# A helical minibinder on enterobactin synthase component D

The surface that this binder covered on enterobactin synthase component D, from Vibrionaceae, was built from helices, short stretches of strand and neighbouring loops, with aromatic side chains lying among acidic and basic ones. The binder was a helical miniprotein of 74 residues. All structures and binding effects described here were predicted by computation, and none was measured.

Target sequence: MKLFPWSDNLVSLYLSVDYSPDFISNIELQGIHLPSNFCKAALKRRCEFLAGRACAHQALTYLGHETAGSIGIGRGNEPVWPENIVGSISHCVGHAVASVAHCSEDVVGVGVDIEKVMSRQWANQLSSQIVSLNERHHAAHFDDICQFLTLIFSAKEAIYKAIFPTVQQILDFDSVVLEQIDCDRQELTFATSLILDEYLNSEVNIKVRYSMMDDTHYITWCVIGEHHLKH

Starting binder sequence: MTQEEIRKEVIRVTFDVLHRGKRTHTFGLVTPEEVRVELLERVNEVLGQGASEELAREMIKFAIDLHDLIFGNR

Modelled complex:
């Protein structure tokens, strides 16, 4: 597993997914098990689930939590974090990532996302759903639109995961609006839309850090603190 | 609508339903089966705007295959 540098009490880990029964067996020997409703799931899905859980359990160990069974499994197979822990899991073909933190004034929500750079065909079809015309001018920072749209898609997913425990609504891509890209810091800045004014302080922008992996995938991280919340 | 316009609209609707369904499922609020029901309802509404039988069959298979890939129902 590989540690990503993130300085705000967030521990992030990566695992390459091996689509084999041995990969499953090795993780299960660590005490991390598939839920009972995976009996008919494809090998691919079983490996991705366990890889995400292995990342998360290892990240908890780094935070000082020593139990492989400390992350519960919710009704939809979502992670149920230990008391005073916030975290997020994401996976795509061949890759799993997890981020965890102690809950504190600085961290009340965490989102992580990993996405393969989309094809030109998908970029053309999805562009108007992911970004507004006003956001689209930021594409000038990128070699092509596919990289830009994949990054913004991933960032909006990470934000959604970070804010959902507070907002508890299904949100569209326009619930947050890209305002700035800092390519030197690999940081995106988002404003919240009016739909979030009941839950979030509209004067505090949301930051997303990103990294490109293997020239083919974006990883995005979002952290929400008490200062983002409406009081 | 032309057959190509219907194809594009089915692809757009399929992405919309599956993306929202995955976000909702991530937090335990829906099952994959509930997402599948919504998907087929939305896709059939678009196909009802003049899709040929051949296009309808192709697009329903596309939508279900993508759903099963995302939720692992194989």
């Amino acid at each position: 597993m590989k540690l990503f540098p993130w300085s705000d009490n967030l521990v992030s880990l990566y695992l390459s997914v091996d689509y084999s029964p041995d990969f499953i067996s090795n993780i299960e020997l660590q005490g991390i098990h598939l839920p009972s409703n995976f009996c008919k799931a494809a090998l691919k899905r079983r490996c991705e689930f366990l890889a995400g859980r292995a990342c998360a359990h290892q990240a908890l160990t780094y935070l000082g939590h020593e139990t492989a069974g400390s992350i519960g499994i919710g009704r939809g197979n979502e992670p149920v974090w230990p008391e005073n822990i916030v975290g997020s899991i994401s996976h795509c073909v061949g890759h799993a990532v997890a981020s965890v933190a102690h809950c504190s004034e600085d961290v009340v929500g965490v989102g992580v996302d990993i996405e393969k750079v989309m094809s030109r065909q998908w970029a053309n079809q999805l562009s108007s759903q992911i970004v507004s015309l006003n956001e689209r001018h930021h594409a000038a920072h990128f070699d092509d639109i596919c990289q830009f749209l994949t990054l913004i898609f991933s960032a909006k997913e990470a934000i959604y995961k970070a804010i959902f425990p507070t907002v508890q609504q299904i949100l569209d891509f326009d619930s947050v609006v890209l305002e700035q890209i800092d390519c030197d810091r690999q940081e995106l800045t988002f404003a919240t839309s009016l739909i979030l004014d009941e839950y979030l302080n509209s004067e505090v922008n949301i930051k997303v850090r990103y990294s490109m992996m293997d020239d083919t995938h974006y990883i995005t991280w979002c952290v929400i603190g008490e200062h983002h919340l409406k009081h | 609508m032309t057959q190509e316009e219907i194809r594009k609209e089915v692809i757009r609707v399929t992405f919309d339903v599956l993306h929202r369904g995955k976000r909702t499922h991530t937090f335990g609020l829906v099952t994959p089966e509930e997402v599948r029901v919504e998907l087929l309802e939305r896709v059939n509404e678009v196909l009802g705007q003049g899709a040929s039988e051949e296009l309808a069959r192709e697009m329903i298979k596309f939508a279900i295959d993508l759903h099963d890939l995302i939720f692992g129902n194989r």

In the starting model, the binder's first helix ran from target W122, past F153 and E157, to Y160, F164 and the loop spanning I170 to F173. Its third helix also reached target W122. Each mutant was made from, and compared with, the reference, meaning the best design up to that point.

## The end of the third helix

With G72N, predicted binding to the target stayed about level. Binder G72 had only grazed target A42 and R45, and the asparagine made similarly faint contact with target K44 and E48. The added amide apparently found no firm partner at this edge, and the starting design remained the reference.

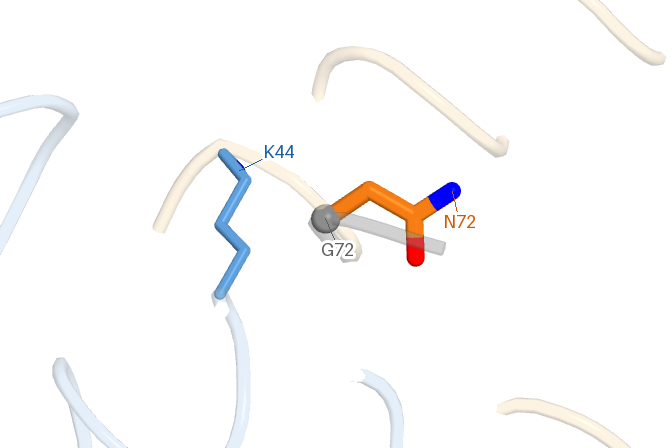
G72N near target K44, with the old binder laid onto the new pose, the old side chain in gray, the new one in orange and the target residue in blue. The close-ups each come from a single predicted structure, whose polar contacts are dashed; some don't hold up in repeat predictions, and the text doesn't count them.

## The first helix beside the target loop

Relative to the reference, R23Q greatly strengthened the predicted association. Binder R23 had formed a salt bridge with target E157, leaned on Y160 and hydrogen-bonded to the backbone of K156 and L171. The glutamine kept the bond to target L171 and settled against I170. Other contacts shifted too: binder F15 exchanged target L126 for I130, and binder H19 took over from F27 against target Y160.

Giving up a salt bridge can pay when a charged group must shed water to make it. A long cation may also have been uncomfortable so near binder K22 and target K161. R23Q was carried forward.

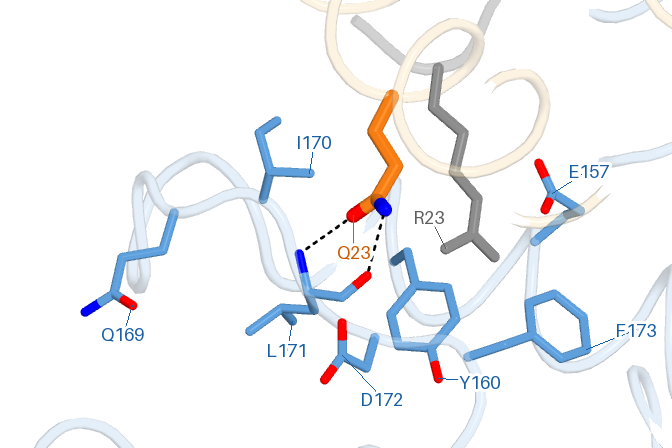
R23Q with target E157, Y160 and the loop from Q169 to F173.

After R20K, the binder was expected to bind more tightly. Both arginine and lysine lay against target I170 and formed a salt bridge with D172, but the lysine also fitted closely against that aspartate. Its compact ammonium group may have suited the loop better than the broad guanidinium of arginine. R20K joined Q23 in the reference.

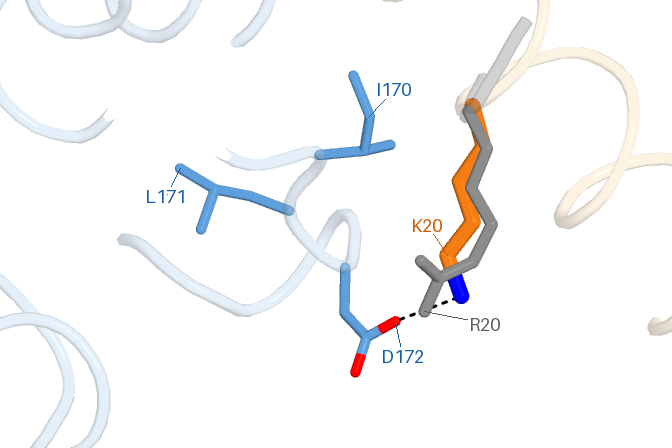
R20K beside target I170, L171 and D172.

## The tip of the first helix and the following loop

The sequence containing T26Q was predicted to bind more loosely and was set aside. Threonine and glutamine both rested on target K161, so the contacts did not explain the loss.

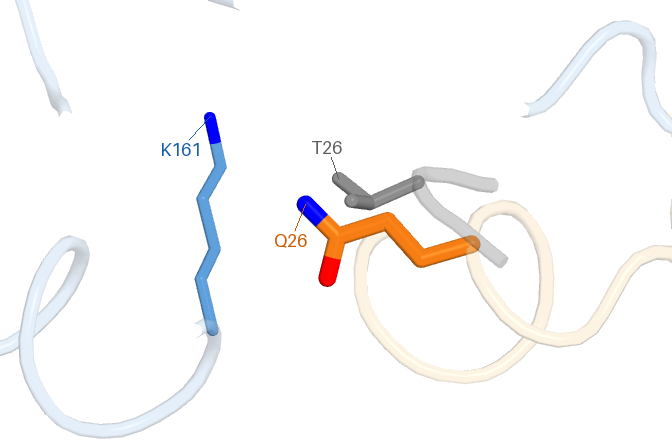
T26Q beside target K161.

Computed binding dropped with G28L. Binder G28, in the loop after the first helix, had brushed target G76 and E78, whereas the leucine made no lasting contact. Glycine permits backbone angles that other residues adopt with difficulty, and the loop may have needed that freedom. G28 was retained.

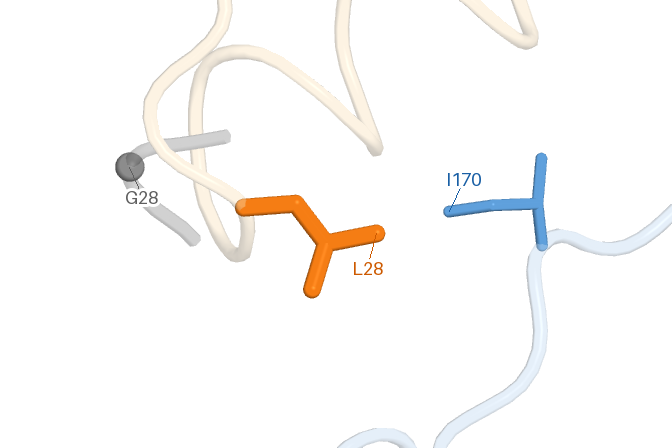
G28L with target I170, the old binder laid onto the new pose.

## The target-facing side of the first helix

F15V greatly weakened the modelled association. The ring of binder F15 had sat among target Q129, I130, F153 and F173, while the valine reached only L126 and Q129. A short, branched side chain probably left this largely hydrophobic pocket underfilled, and valine is also less at home in a helix. The reference kept F15.

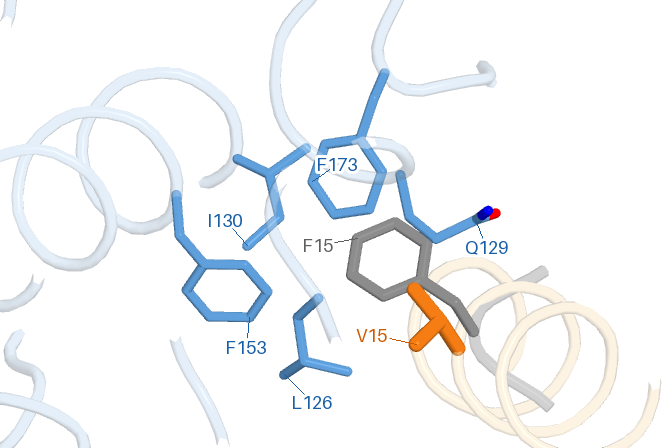
F15V among target L126, Q129, I130, F153 and F173.

After Q23K, the binder was predicted to bind far more loosely. The glutamine had touched target I170 and hydrogen-bonded to the L171 backbone, but the lysine mutant could not be placed reliably, so its contacts could not be compared. The result was consistent with the poor showing of arginine and suggested that this position disfavoured a positive charge. The substitution was dropped.

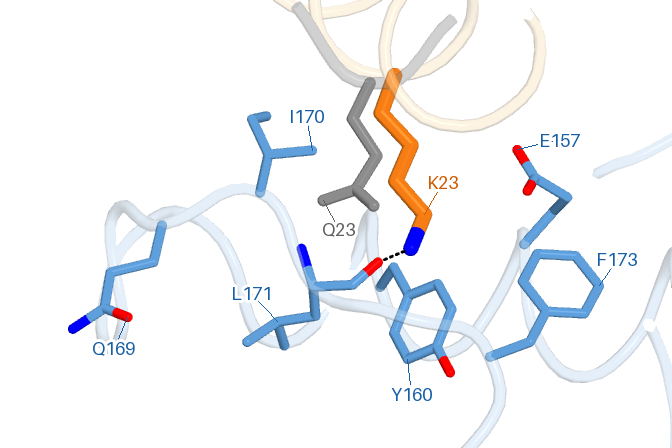
Q23K with target E157, Y160, Q169, I170, L171 and F173.

The T24L mutant bound with about the same predicted tightness as the reference. Leucine turned a glancing contact with target I170 into a fuller one, and binder F27 gained a contact with target P165. The extra nonpolar contact brought no clear benefit, and T24 stayed.

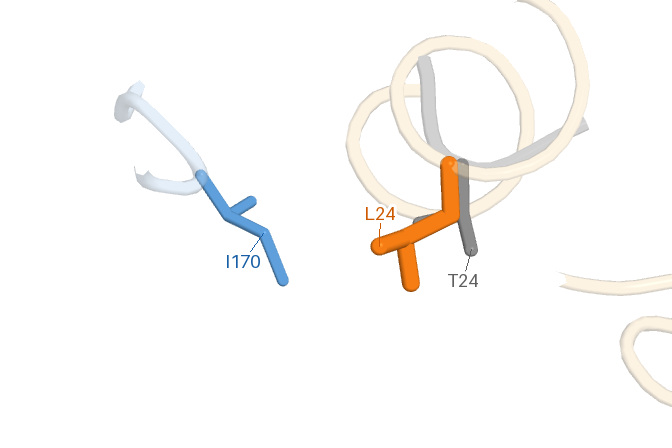
T24L beside target I170.

## The third helix and the target tryptophan

Predicted binding fell sharply with F62R. Binder F62 had lain against target W122 and Q125. The arginine hydrogen-bonded to Q125 and touched Q121 but left the tryptophan, as did binder D65 and L69. The phenylalanine therefore seemed to hold a wider patch of the third helix on target W122, a role that a new hydrogen bond could not fill. F62 was kept.

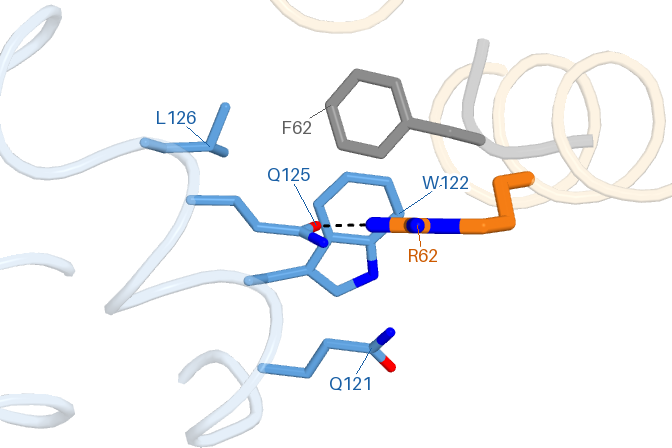
F62R with target Q121, W122, Q125 and L126.

## Charged and nonpolar positions along the first helix

Relative to the reference, K20I greatly weakened the computed association. The isoleucine still met target I170 but could not form the salt bridge to D172, and the hydrogen bond from binder H19 to target E157 also disappeared. Arginine, lysine and isoleucine had all touched I170, so charge pairing with D172 was probably the more valuable job of position 20. The lysine was retained.

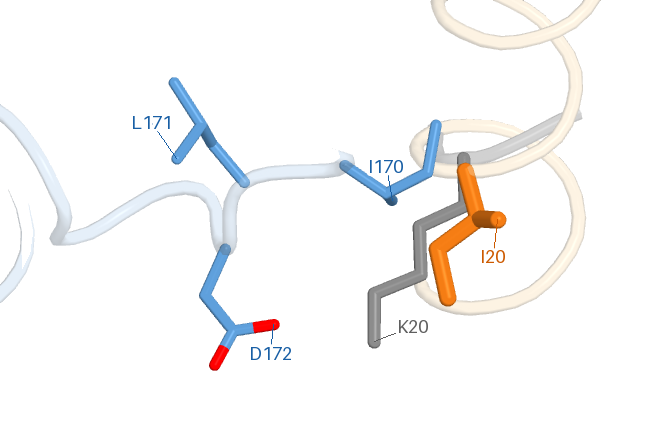
K20I beside target I170, L171 and D172.

After K8E, the binder was expected to bind much as before. Neither side chain, early in the first helix, stayed in touch with the target, which probably explained why a charge reversal was tolerated. A salt bridge between binder K22 and target D113 was lost without evident cost. The reference was unchanged.

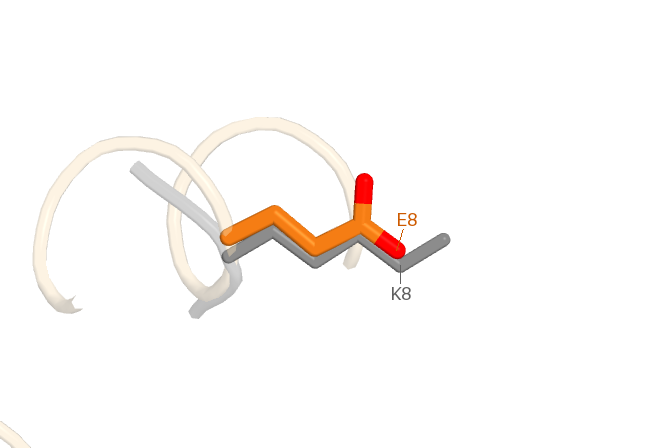
K8E, with no target residue close enough to be drawn.

The sequence containing Q23I was predicted to bind more tightly. The isoleucine gave up the glutamine's contact with target I170 and its hydrogen bond to the L171 backbone, and nestled against the rings of target Y160 and F164. Nearby, binder T24 closed on target I170, and binder F27 on target P165.

At position 23, the neutral amide had thus outperformed both cations, and a hydrocarbon side chain did better still. The site appeared to be mainly an aromatic wall that rewarded nonpolar contact, despite the acidic target E157 close by. I23 was carried forward with K20.

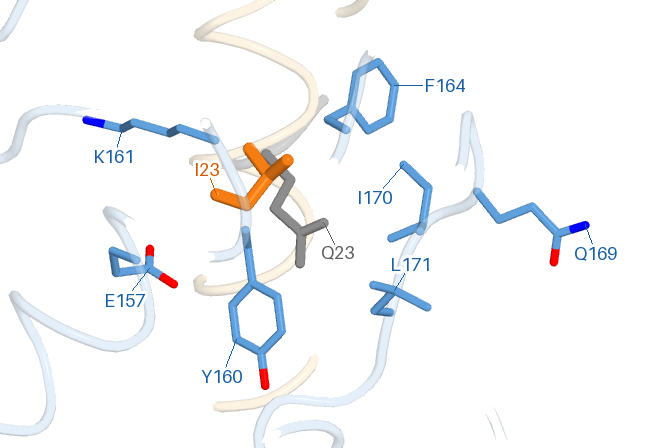
Q23I with target E157, Y160, K161, F164 and the loop from Q169 to L171.

With T24Y, modelled binding stayed roughly level. The tyrosine kept the threonine's contact with target I170 and extended to F164. Binder I23 also gained target I170, while binder K20 lost its close fit against target D172. These changes may have offset each other, although the similar result with leucine suggested that position 24 was simply permissive. T24 remained.

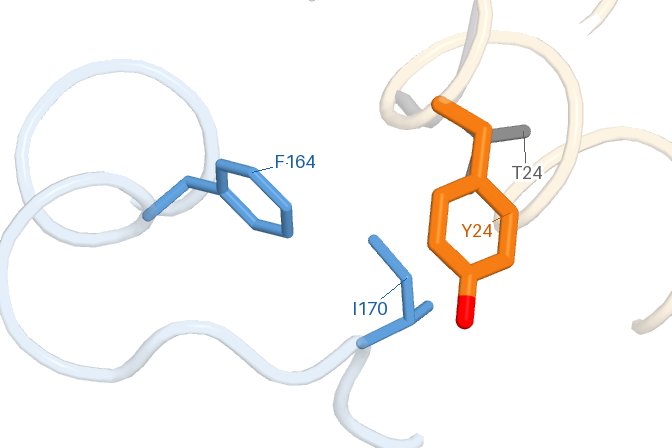
T24Y with target F164 and I170.

R12V did not appreciably alter the predicted association and was not adopted. Valine touched target Q129 just as arginine had, so that contact seemed to require neither length nor charge.

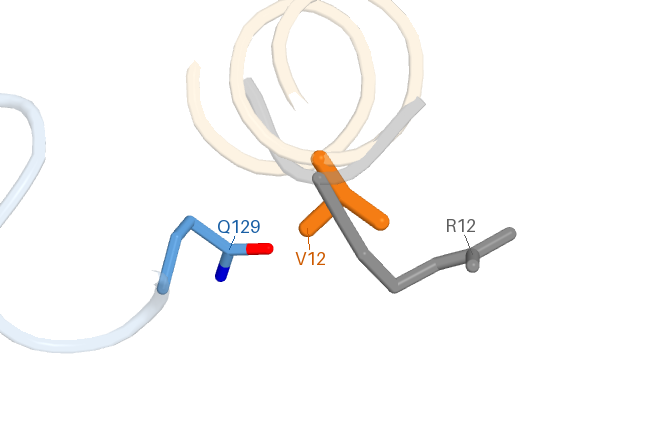
R12V beside target Q129.

After I11T, the binder was expected to hold the target about as well as before. Both side chains only skimmed target Q125, L126 and Q129, presumably too lightly for the change in polarity to matter. The reference kept I11.

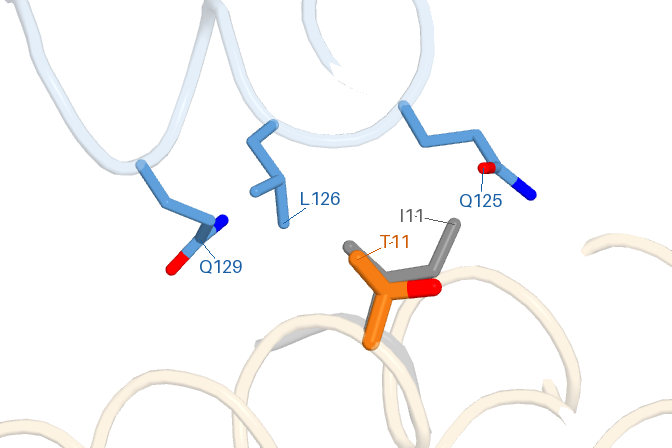
I11T near target Q125, L126 and Q129.

## The rim beside the binder's C terminus

The G72I mutant bound with essentially unchanged predicted tightness. Where the glycine had scarcely met target K44, the isoleucine made a backbone hydrogen bond to it. Binder R74 also gained a contact with target C92, a backbone hydrogen bond with V93 and a salt bridge with D113. Ordering a chain end may have cost as much as these contacts returned. Like asparagine before it, isoleucine was not carried forward at this position.

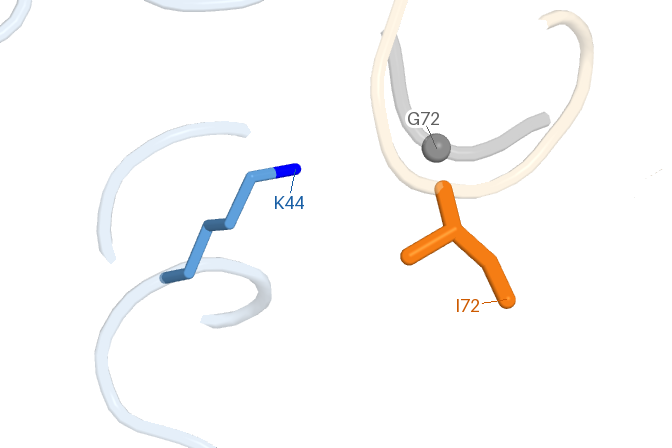
G72I beside target K44.

## What the surface favoured

The best design overall differed from the start by R20K and R23I. It was predicted to bind far more tightly than the starting binder, and its interface was modelled with confidence.

Best binder sequence: MTQEEIRKEVIRVTFDVLHKGKITHTFGLVTPEEVRVELLERVNEVLGQGASEELAREMIKFAIDLHDLIFGNR

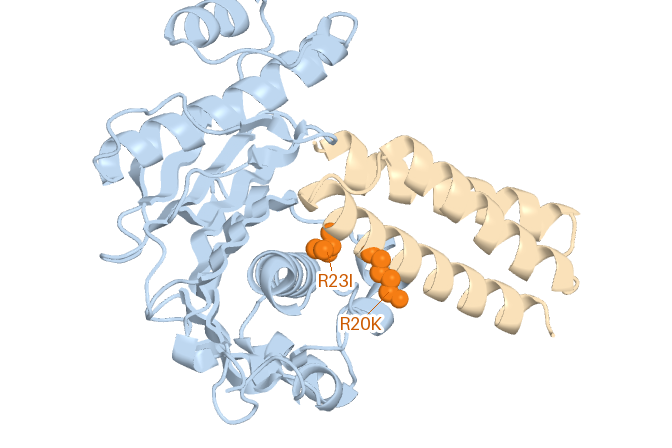
The whole final complex, with the target in pale blue, the binder in pale orange and the side chains that differ from the start, K20 and I23, as orange spheres.

The predictions favoured aromatic side chains at binder positions 15 and 62, with F15 in the pocket lined by target I130, F153 and F173, and F62 against target W122. Position 20 did best with a positive charge facing target D172, and lysine was preferred to arginine. Only a helical turn away, position 23 did best uncharged, with isoleucine against target Y160 and F164. Threonine at 26 and glycine at 28 were each preferred to the one alternative tried.

In the best model, binder H19 hydrogen-bonded to target E157, and binder K22 paired with target D113, E115 and E157. Binder F27 and L29 covered target F164, while binder D65, L66 and L69 gathered around target W122. None of these was substituted, so their individual importance remained untested.

The changes to avoid, according to the predictions, were a small side chain at 15, a cation at 23 or 62, and loss of the positive charge at 20. Positions 8, 11, 12, 24 and 72 tolerated the substitutions tried, but even added contacts there left predicted binding about where it was.